Biochemist: The target's only cysteine sits in a loop between the helices that make up most of this binding site. The protein is an ArsR/SmtB family transcription factor from Bacillales, and its designed partner is an 85-residue minibinder.

Target: MNENIAKIASLISDTSRATILVHLMDGRAHPATKLAHVAKIKPQTASFHLNKLYEAQIVEVEKHGRHRYYKLTNHELAESLEKLLYIAPCEPIRSFKQAKANKKIQY

Starting binder: HPFYYFNKEKFKKLMEKAKKNIKELALQFKKEKVELTRENFKEGFEILMDLNIYHFQYVLVGSGLSEDELMEFFYEFAKKVLENQ

Predicted starting complex, target first:
Amino acid sequence: MNENIAKIASLISDTSRATILVHLMDGRAHPATKLAHVAKIKPQTASFHLNKLYEAQIVEVEKHGRHRYYKLTNHELAESLEKLLYIAPCEPIRSFKQAKANKKIQY
Amino acid sequence: HPFYYFNKEKFKKLMEKAKKNIKELALQFKKEKVELTRENFKEGFEILMDLNIYHFQYVLVGSGLSEDELMEFFYEFAKKVLENQ
């Protein structure tokens, strides 16, 4: 596991990487194509994110021919994420009309 | 199933947090006089998921539902919340 907590926090804060990480929390190895699909990103973008997680030793990779399977390096990250979910406040929508307007302003 | 660090008691508690968040969204529809329709709800649900990616993705994985199935479950829950107002 990466020892720099600020680096880990930066890695887990990204929207696509967060989705990927949650889908790896079952501790099983998942193909990169499935992870790209659940994160709703292109395979090349998923490979970029998975490589960042791999270089930080957050995930392991298994190569089976031309296919790559990824899993969490150990269960400690999954347990930590679950604990963070318990203490993290959920962010409510305080105004639906404002939230909808803010989403459209993003582009 | 689930894996050691994905257990049903923790899932139930996080599902209740998700339901609380959905209840607040339903109440915003009422407060702002927005009709609770599947399309309006879907828009709000997608925004909630983006604001709370870890939480809702955890609930999604733990439920075993597709995203559309989970959206329908929460839509029905939101309707019941407003029926009790």
């Amino acid at each position: 596991m990466n020892e720099n907590i600020a680096k880990i926090a930066s890695l887990i804060s990204d929207t696509s990487r967060a989705t990927i990480l949650v889908h790896l929390m079952d501790g099983r190895a998942h193909p990169a194509t499935k992870l790209a699909h659940v994160a709703k990103i292109k395979p090349q973008t998923a490979s970029f994110h998975l490589n960042k997680l791999y270089e930080a030793q957050i995930v392991e990779v298994e190569k089976h021919g031309r296919h790559r399977y990824y899993k969490l390096t150990n269960h400690e990250l999954a347990e930590s994420l679950e604990k963070l979910l318990y203490i993290a406040p959920c962010e409510p929508i305080r105004s639906f009309k404002q939230a909808k307007a803010n989403k459209k302003i993003q582009y | 199933h689930p894996f050691y660090y994905f257990n049903k008691e923790k899932f139930k508690k996080l599902m209740e947090k998700a339901k609380k968040n959905i209840k607040e969204l339903a109440l915003q529809f009422k407060k702002e006089k927005v009709e609770l329709t599947r399309e309006n709800f879907k828009e709000g649900f997608e925004i909630l998921m983006d604001l709370n990616i870890y939480h809702f993705q955890y609930v999604l994985v733990g439920s075993g539902l597709s995203e559309d199935e989970l959206m329908e479950f929460f839509y029905e829950f939101a309707k019941k919340v407003l029926e009790n107002q």

Structural biologist: Every structure and binding outcome here comes from prediction, not measurement. Each round is compared with the parent, the best design so far. In each contact, the binder's residue comes first and its partners belong to the target.

Biochemist: We begin with F3H and K10A. Phe3, in the binder's opening loop, rests on Gly27, while Lys10 in helix 1 forms a salt bridge with Glu82 and contacts Tyr86. Would this variant be preferred over the parent?

Structural biologist: No, neither is predicted to bind better, so the parent stays. His3 grazes Asp26, and Ala10 loses the salt bridge but lies against Glu82 and Tyr86. New contacts, such as Phe6 on Met25, may compensate.

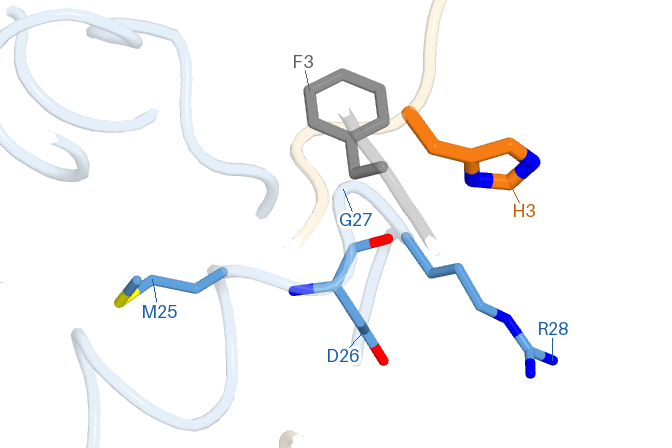
F3H near target Asp26 and Gly27, with the old side chain gray, the new one orange and target residues blue. Throughout, dashed lines are the polar contacts of just the one model drawn; the text follows the consensus of the predictions, so the two can differ.

Biochemist: Y5H and F6N change the same loop. Tyr5 lies against His75 and Glu79, and Phe6 has no steady partner. Can this variant out-bind the parent?

Structural biologist: No, it ties in the prediction and is set aside. His5 shifts to Asp26 and Asn6 stays free. Phe3 now reaches Ala78 and Tyr4 reaches Glu82, suggesting an adaptable loop.

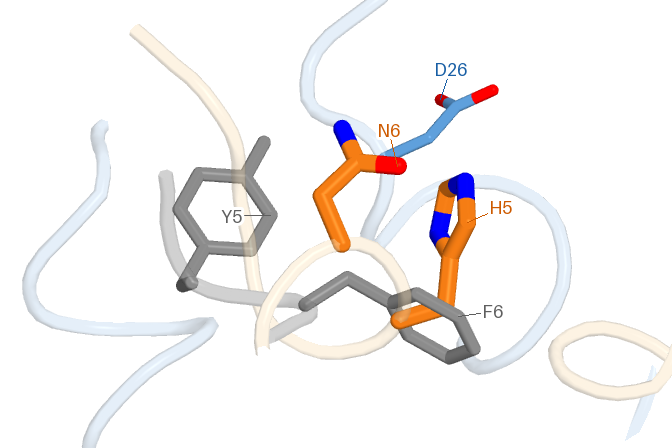
Y5H and F6N near target Asp26, with the old binder laid onto the new pose.

Biochemist: F6D alters that unengaged loop position, and Q28W replaces a helix 1 glutamine that hydrogen-bonds to the Arg94 backbone. Which way does binding move, if at all?

Structural biologist: Downward: predicted binding deteriorates. Asp6 finds no partner. Trp28 spreads from Ile93 to Phe96, but the Arg94 bond goes, as do Glu32's bonds to Ser95 and the Phe96 backbone. Added bulk seems a poor trade for those hydrogen bonds.

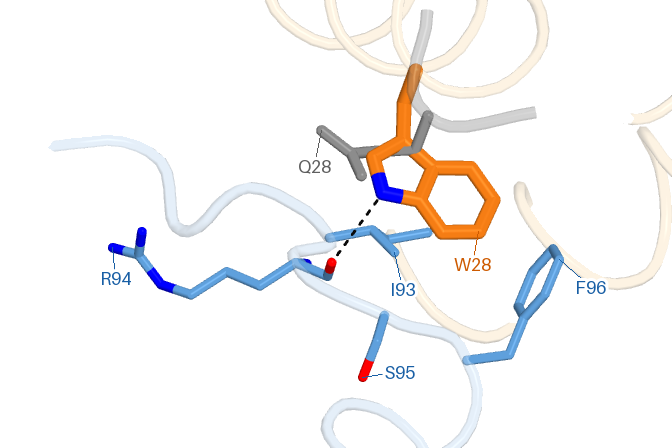
Q28W beside target Ile93, Arg94, Ser95 and Phe96.

Biochemist: In helix 2, Glu43 touches Phe96 and pairs with Lys100, while Leu48 sits against Pro92 and Ile93. Would a variant with E43D and L48F be preferred?

Structural biologist: No, the parent is predicted to bind far better. Asp43 keeps both partners, but Phe48 only brushes Glu91 and Ile93. The ring may fit poorly against this target loop, though the two edits aren't separated.

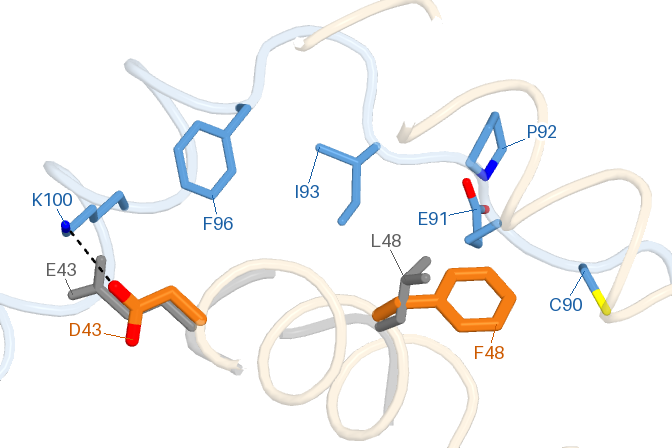
E43D and L48F with target Pro92, Ile93, Phe96 and Lys100.

Biochemist: Next are L14N and E46Q. Leu14 in helix 1 nestles against Leu85 and Tyr86, and Glu46 in helix 2 forms a salt bridge with Lys103. Can this variant out-bind the parent?

Structural biologist: No, it is predicted to fall far short. Its placement is too uncertain to describe new contacts. A polar amide on a hydrophobic patch and a lost charge pair could both contribute.

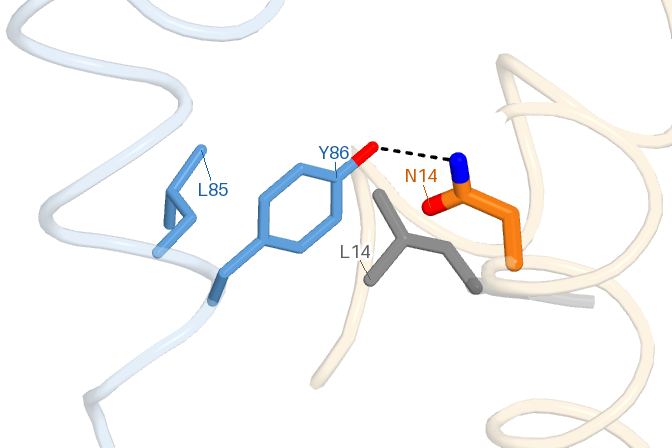
L14N with target Leu85 and Tyr86.

Biochemist: Ile53 in helix 3 contacts Thr15 and Ala18, and Glu67 in helix 4 pairs with Lys40. For I53R with E67Q, what is the direction of any change?

Structural biologist: Downward: modelled binding weakens. Arg53 keeps Thr15 and bonds to the Ala39 backbone, while Gln67 disengages and Tyr54 leaves Ile12. The lost salt bridge or disturbed helix 3 packing may be responsible.

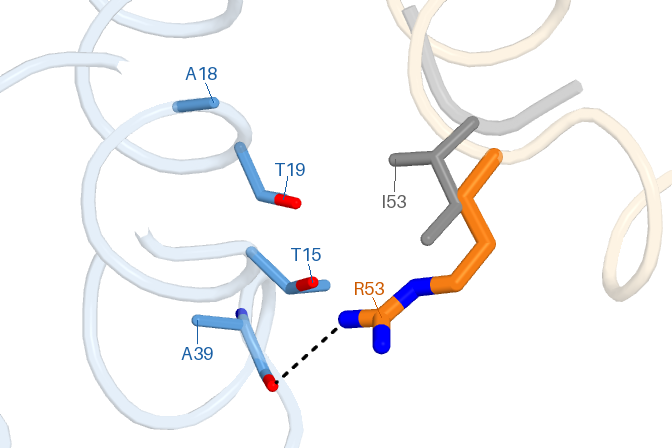
I53R among target Thr15, Ala18, Thr19 and Ala39.

Biochemist: Lys13 in helix 1 leans on Tyr86, and Asn40 in helix 2 skims Phe96. Would K13E with N40D be preferred over the parent?

Structural biologist: No, neither is expected to bind better, and the starting design remains the parent. Glu13 lets go, while Asp40 pairs with Lys100 and meets Phe96, which Glu43 leaves. The gains and losses plausibly cancel.

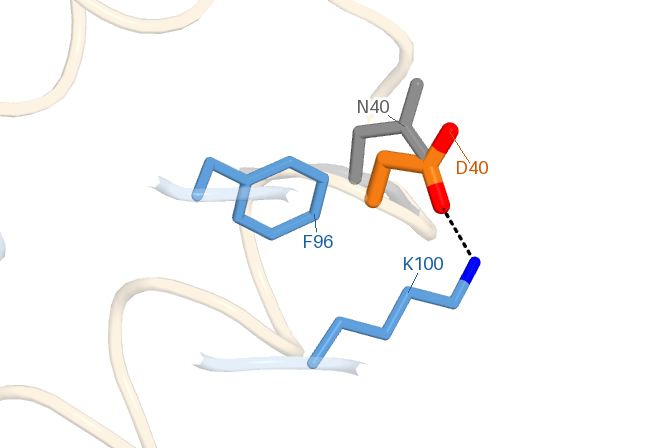
N40D beside target Phe96 and Lys100.

Biochemist: Now take Y4S and F29L. Tyr4 in the opening loop has no stable contact, and Phe29 in helix 1 rests on Phe96. Can this variant out-bind the parent?

Structural biologist: Yes, it can, by prediction, and it becomes the parent. Ser4 meets Asp26 and Leu29 retains Phe96. Tyr5 gains a backbone-to-backbone hydrogen bond with Met25, which Phe6 now touches too. A small residue may let the loop settle, although either edit could supply the gain.

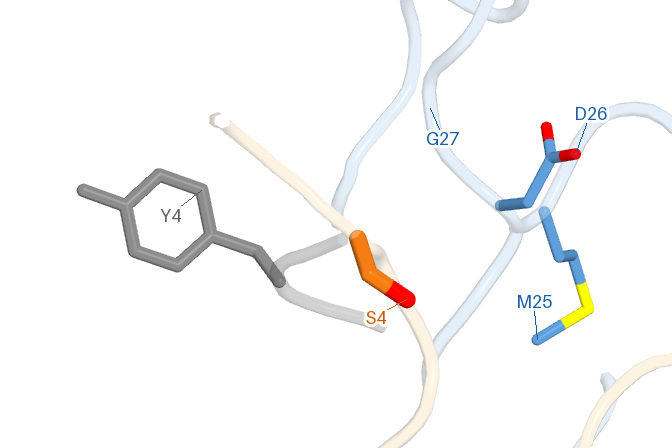
Y4S near target Met25, Asp26 and Gly27, with the old binder laid onto the new pose.

Biochemist: K13S changes the lysine on Tyr86. N52S changes the loop residue before helix 3, which lies against Cys90 and Glu91 and bonds to the latter's backbone. Does binding shift either way?

Structural biologist: Downward, and steeply, in the prediction. Ser13 still touches Tyr86, but Ser52 hardly reaches its partners and loses the bond. Serine is probably too short there, though Lys17 also loses its bond to the Leu85 backbone.

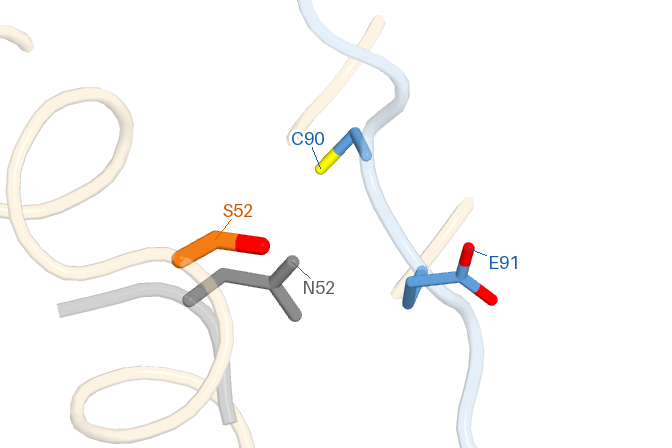
N52S beside target Cys90 and Glu91.

Biochemist: Asp50 in helix 2 has no steady partner. Tyr58 in helix 3 contacts Met25 and Leu85 and hydrogen-bonds to Glu82. Would D50N with Y58L be preferred?

Structural biologist: No, the parent's computed binding is far better. Asn50 stays free, and Leu58 touches Val22 and Met25 but neither Glu82 nor Leu85. Tyr5 also loses its Met25 bond. Leucine likely lacks the reach and polar tip this spot suits.

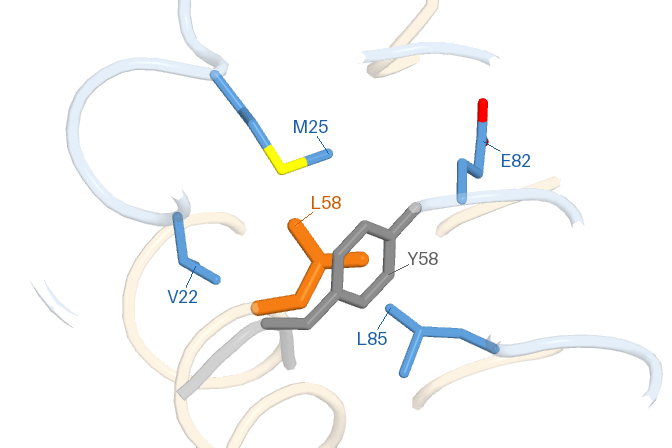
Y58L among target Val22, Met25, Glu82 and Leu85.

Biochemist: S4Y restores tyrosine where Ser4 meets Asp26, and L51K replaces a helix 2 leucine that grazes Glu91, Pro92 and Ile93. Can this variant out-bind the parent?

Structural biologist: No, it falls short in the model. Lys51 gains a salt bridge with Glu91, but Tyr4 scarcely meets Asp26, and Tyr5's backbone bond to Met25 disappears. That fits the idea that a large residue at binder position 4 unsettles the loop.

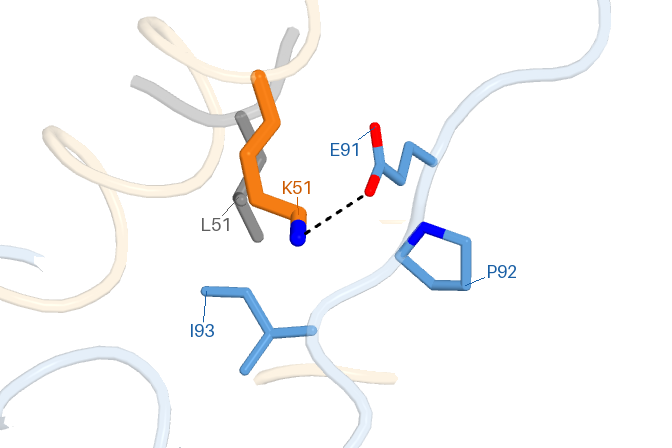
L51K beside target Glu91, Pro92 and Ile93.

Biochemist: Phe3 now just brushes Asp26 and Gly27. Tyr54 in helix 3 bonds to the Ile12 backbone and sits among Ala18, Val22, Leu81 and Leu85. For F3H with Y54L, which direction, if any?

Structural biologist: Upward: predicted binding improves greatly, and both edits carry forward. His3 is as loosely engaged as before. Leu54 gives up the hydrogen bond and fits against Ala18, Thr19, Leu81 and Leu85. This largely hydrophobic pocket may prefer a compact aliphatic group, though a contribution from His3 can't be excluded.

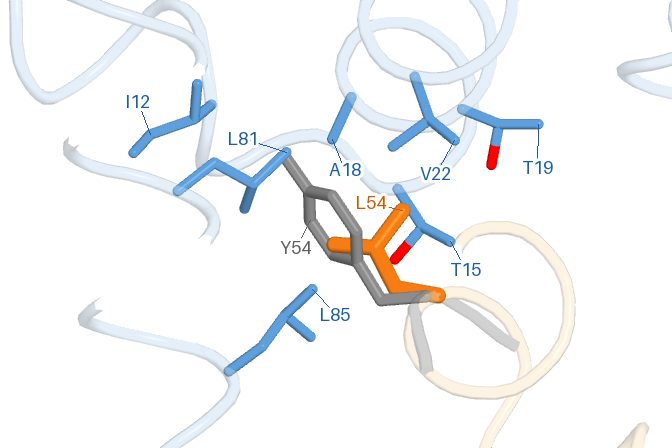
Y54L among target Ile12, Ala18, Thr19, Val22, Leu81 and Leu85.

Biochemist: F6L changes the loop residue lying on Met25, and L54Y puts tyrosine back in place of that pocket leucine. Would this variant be preferred?

Structural biologist: No, the parent is expected to bind far better. Leu6 keeps Met25, while Tyr54 touches Thr15 and Ala18 and misses Leu81 and Leu85. That supports a better fit for leucine in the pocket, with F6L's share unknown.

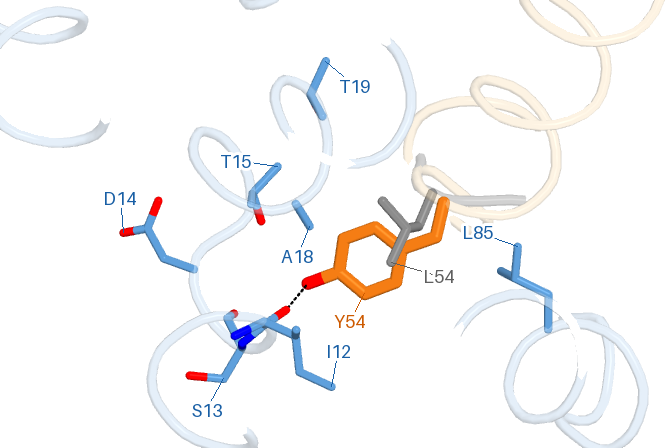
L54Y near target Thr15, Ala18, Thr19 and Leu85.

Biochemist: Tyr5 bonds to Met25 and touches Gly27, Leu72 and His75. Glu43 contacts Phe96 and pairs with Lys100. Can Y5V with E43Y out-bind the parent?

Structural biologist: No, the prediction is a tie, so the parent stays. Val5 keeps all but Gly27, and Tyr43 touches both partners without the salt bridge. A bond between backbones needs no particular side chain, which may explain why valine is tolerated.

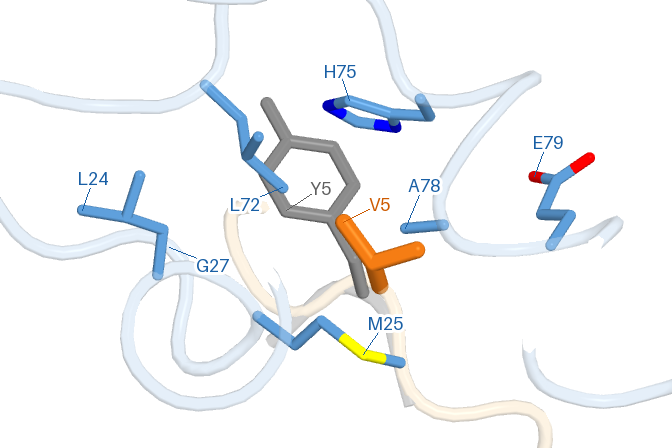
Y5V near target Met25, Gly27, Leu72 and His75.

Biochemist: In helix 3, Ile53 rests on Thr15, while Tyr58 bonds to Glu82 and touches Leu85. Where do I53S and Y58R take binding?

Structural biologist: Downward, according to the model. Ser53 nearly loses Thr15. Arg58 contacts Val22 and Leu85 and forms a salt bridge with Glu82, but Asn7's backbone bond to Glu82 goes. The new charge pair apparently can't repay the losses.

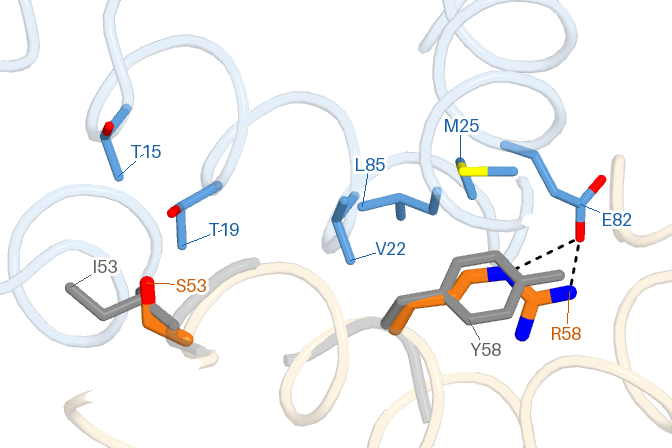
Y58R and I53S with target Thr15, Val22, Glu82 and Leu85.

Biochemist: Leu14 covers Leu85 and Tyr86, and Val34, in the loop after helix 1, touches Phe96 and Lys97. Would L14A with V34P be preferred?

Structural biologist: No, the parent is predicted to bind better. Neither new residue holds a contact, Glu32 loses part of its grip, and Glu46 parts from Lys103. Stripping hydrophobic contact from both patches is the likely cost.

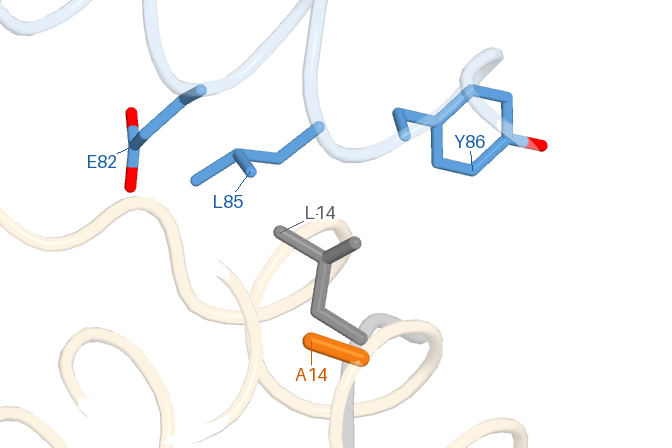
L14A near target Glu82, Leu85 and Tyr86.

Biochemist: Leu29 lies on Phe96, and Gln57 in helix 3 touches Thr19 and hydrogen-bonds to His23. Can L29F with Q57I out-bind the parent?

Structural biologist: No, its computed binding falls short. Phe29 keeps Phe96, and Ile57 meets Val22 and His23 without a hydrogen bond. Asn52 and His55 both slip off Cys90. Losing the polar anchor may shift helix 3, though the restored phenylalanine could matter too.

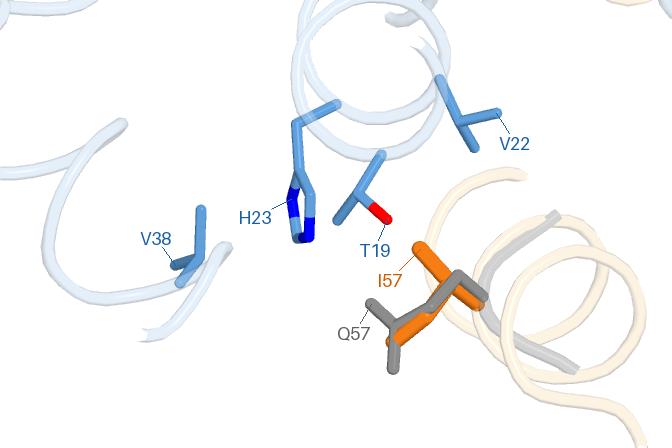
Q57I among target Thr19, Val22, His23 and Val38.

Biochemist: Pro2 in the opening loop skims Gly27 and Arg28, and Ile47 in helix 2 contacts Ile93 and Ala99. For P2E with I47V, what is the direction of any change?

Structural biologist: No directional change is predicted, and the parent stays. Glu2 has no lasting contact and Val47 keeps both partners, so a slightly smaller branched side chain seems sufficient.

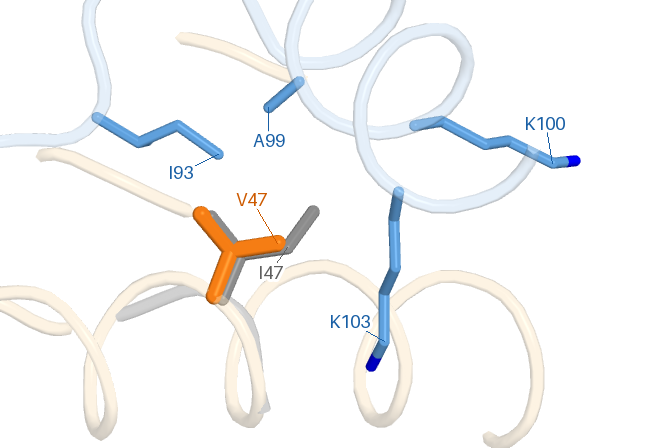
I47V near target Ile93 and Ala99.

Biochemist: Phe6 rests on Met25, and Leu54 sits among Ala18, Thr19, Leu81 and Leu85. Would F6L with L54G be preferred over the parent?

Structural biologist: No, the parent binds far better in the prediction. Leu6 holds Met25, but Gly54 only grazes Val22 and Leu85. Glycine probably leaves the pocket empty and may loosen the helix. F6L accompanies both replacements of Leu54, however, and could share the blame.

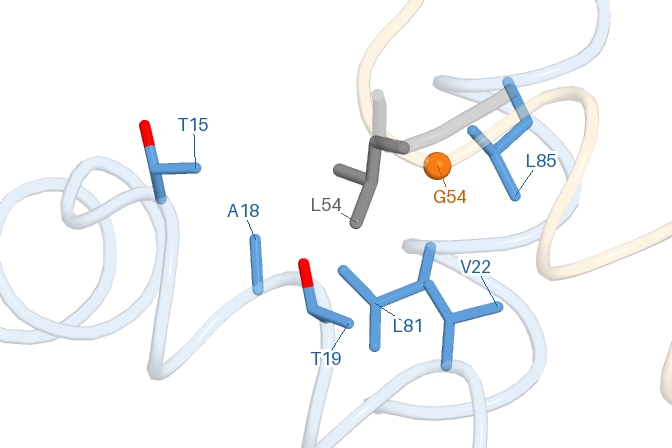
L54G among target Ala18, Thr19, Val22, Leu81 and Leu85.

Biochemist: Which design comes out best overall?

Structural biologist: The one carrying F3H, Y4S, F29L and Y54L. It is predicted to bind far better than the start, with a confidently modelled interface.

Final binder: HPHSYFNKEKFKKLMEKAKKNIKELALQLKKEKVELTRENFKEGFEILMDLNILHFQYVLVGSGLSEDELMEFFYEFAKKVLENQ

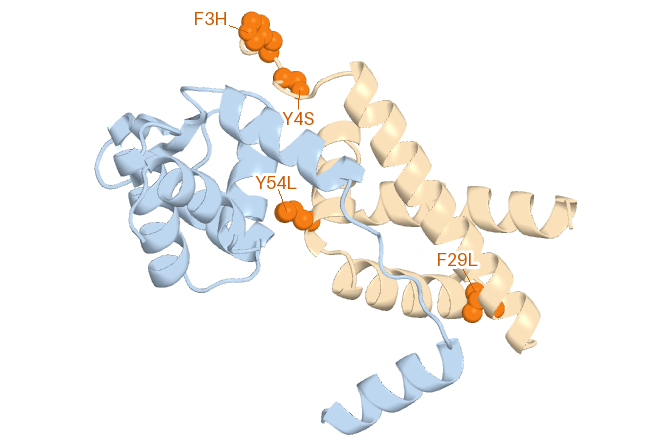
The whole final complex, with the target pale blue, the binder pale orange and side chains that differ from the start as orange spheres.

Biochemist: What does this target want from a binder?

Structural biologist: The edits come in pairs, so preferences at single positions are inferences. In binder helix 3, the predictions favor leucine at 54 for the hydrophobic pocket, isoleucine at 53 against Thr15, and hydrogen bonds from Gln57 to His23 and Tyr58 to Glu82. They favor Leu14 on Leu85 and Tyr86, and a small residue at 4, with Tyr5 and Phe6 lying against Met25.

Along the target's cysteine-bearing loop and its flanks, they favor polar side chains that reach the backbone, namely the binder's Lys17, Gln28, Glu32 and Asn52. Aliphatic residues at binder positions 29, 34, 47 and 48 supply the packing around Pro92, Ile93 and Phe96.

Designs fare worse in the predictions with aromatic bulk at 28, 48 or 54, with shortened or polar replacements at 14, with serine at 52 or glycine at 54, or with aliphatic residues at 57 or 58. The salt bridges from Lys10 and Glu43 appear dispensable, and new ones from positions 51 and 58 don't rescue designs that lose close packing or backbone hydrogen bonds.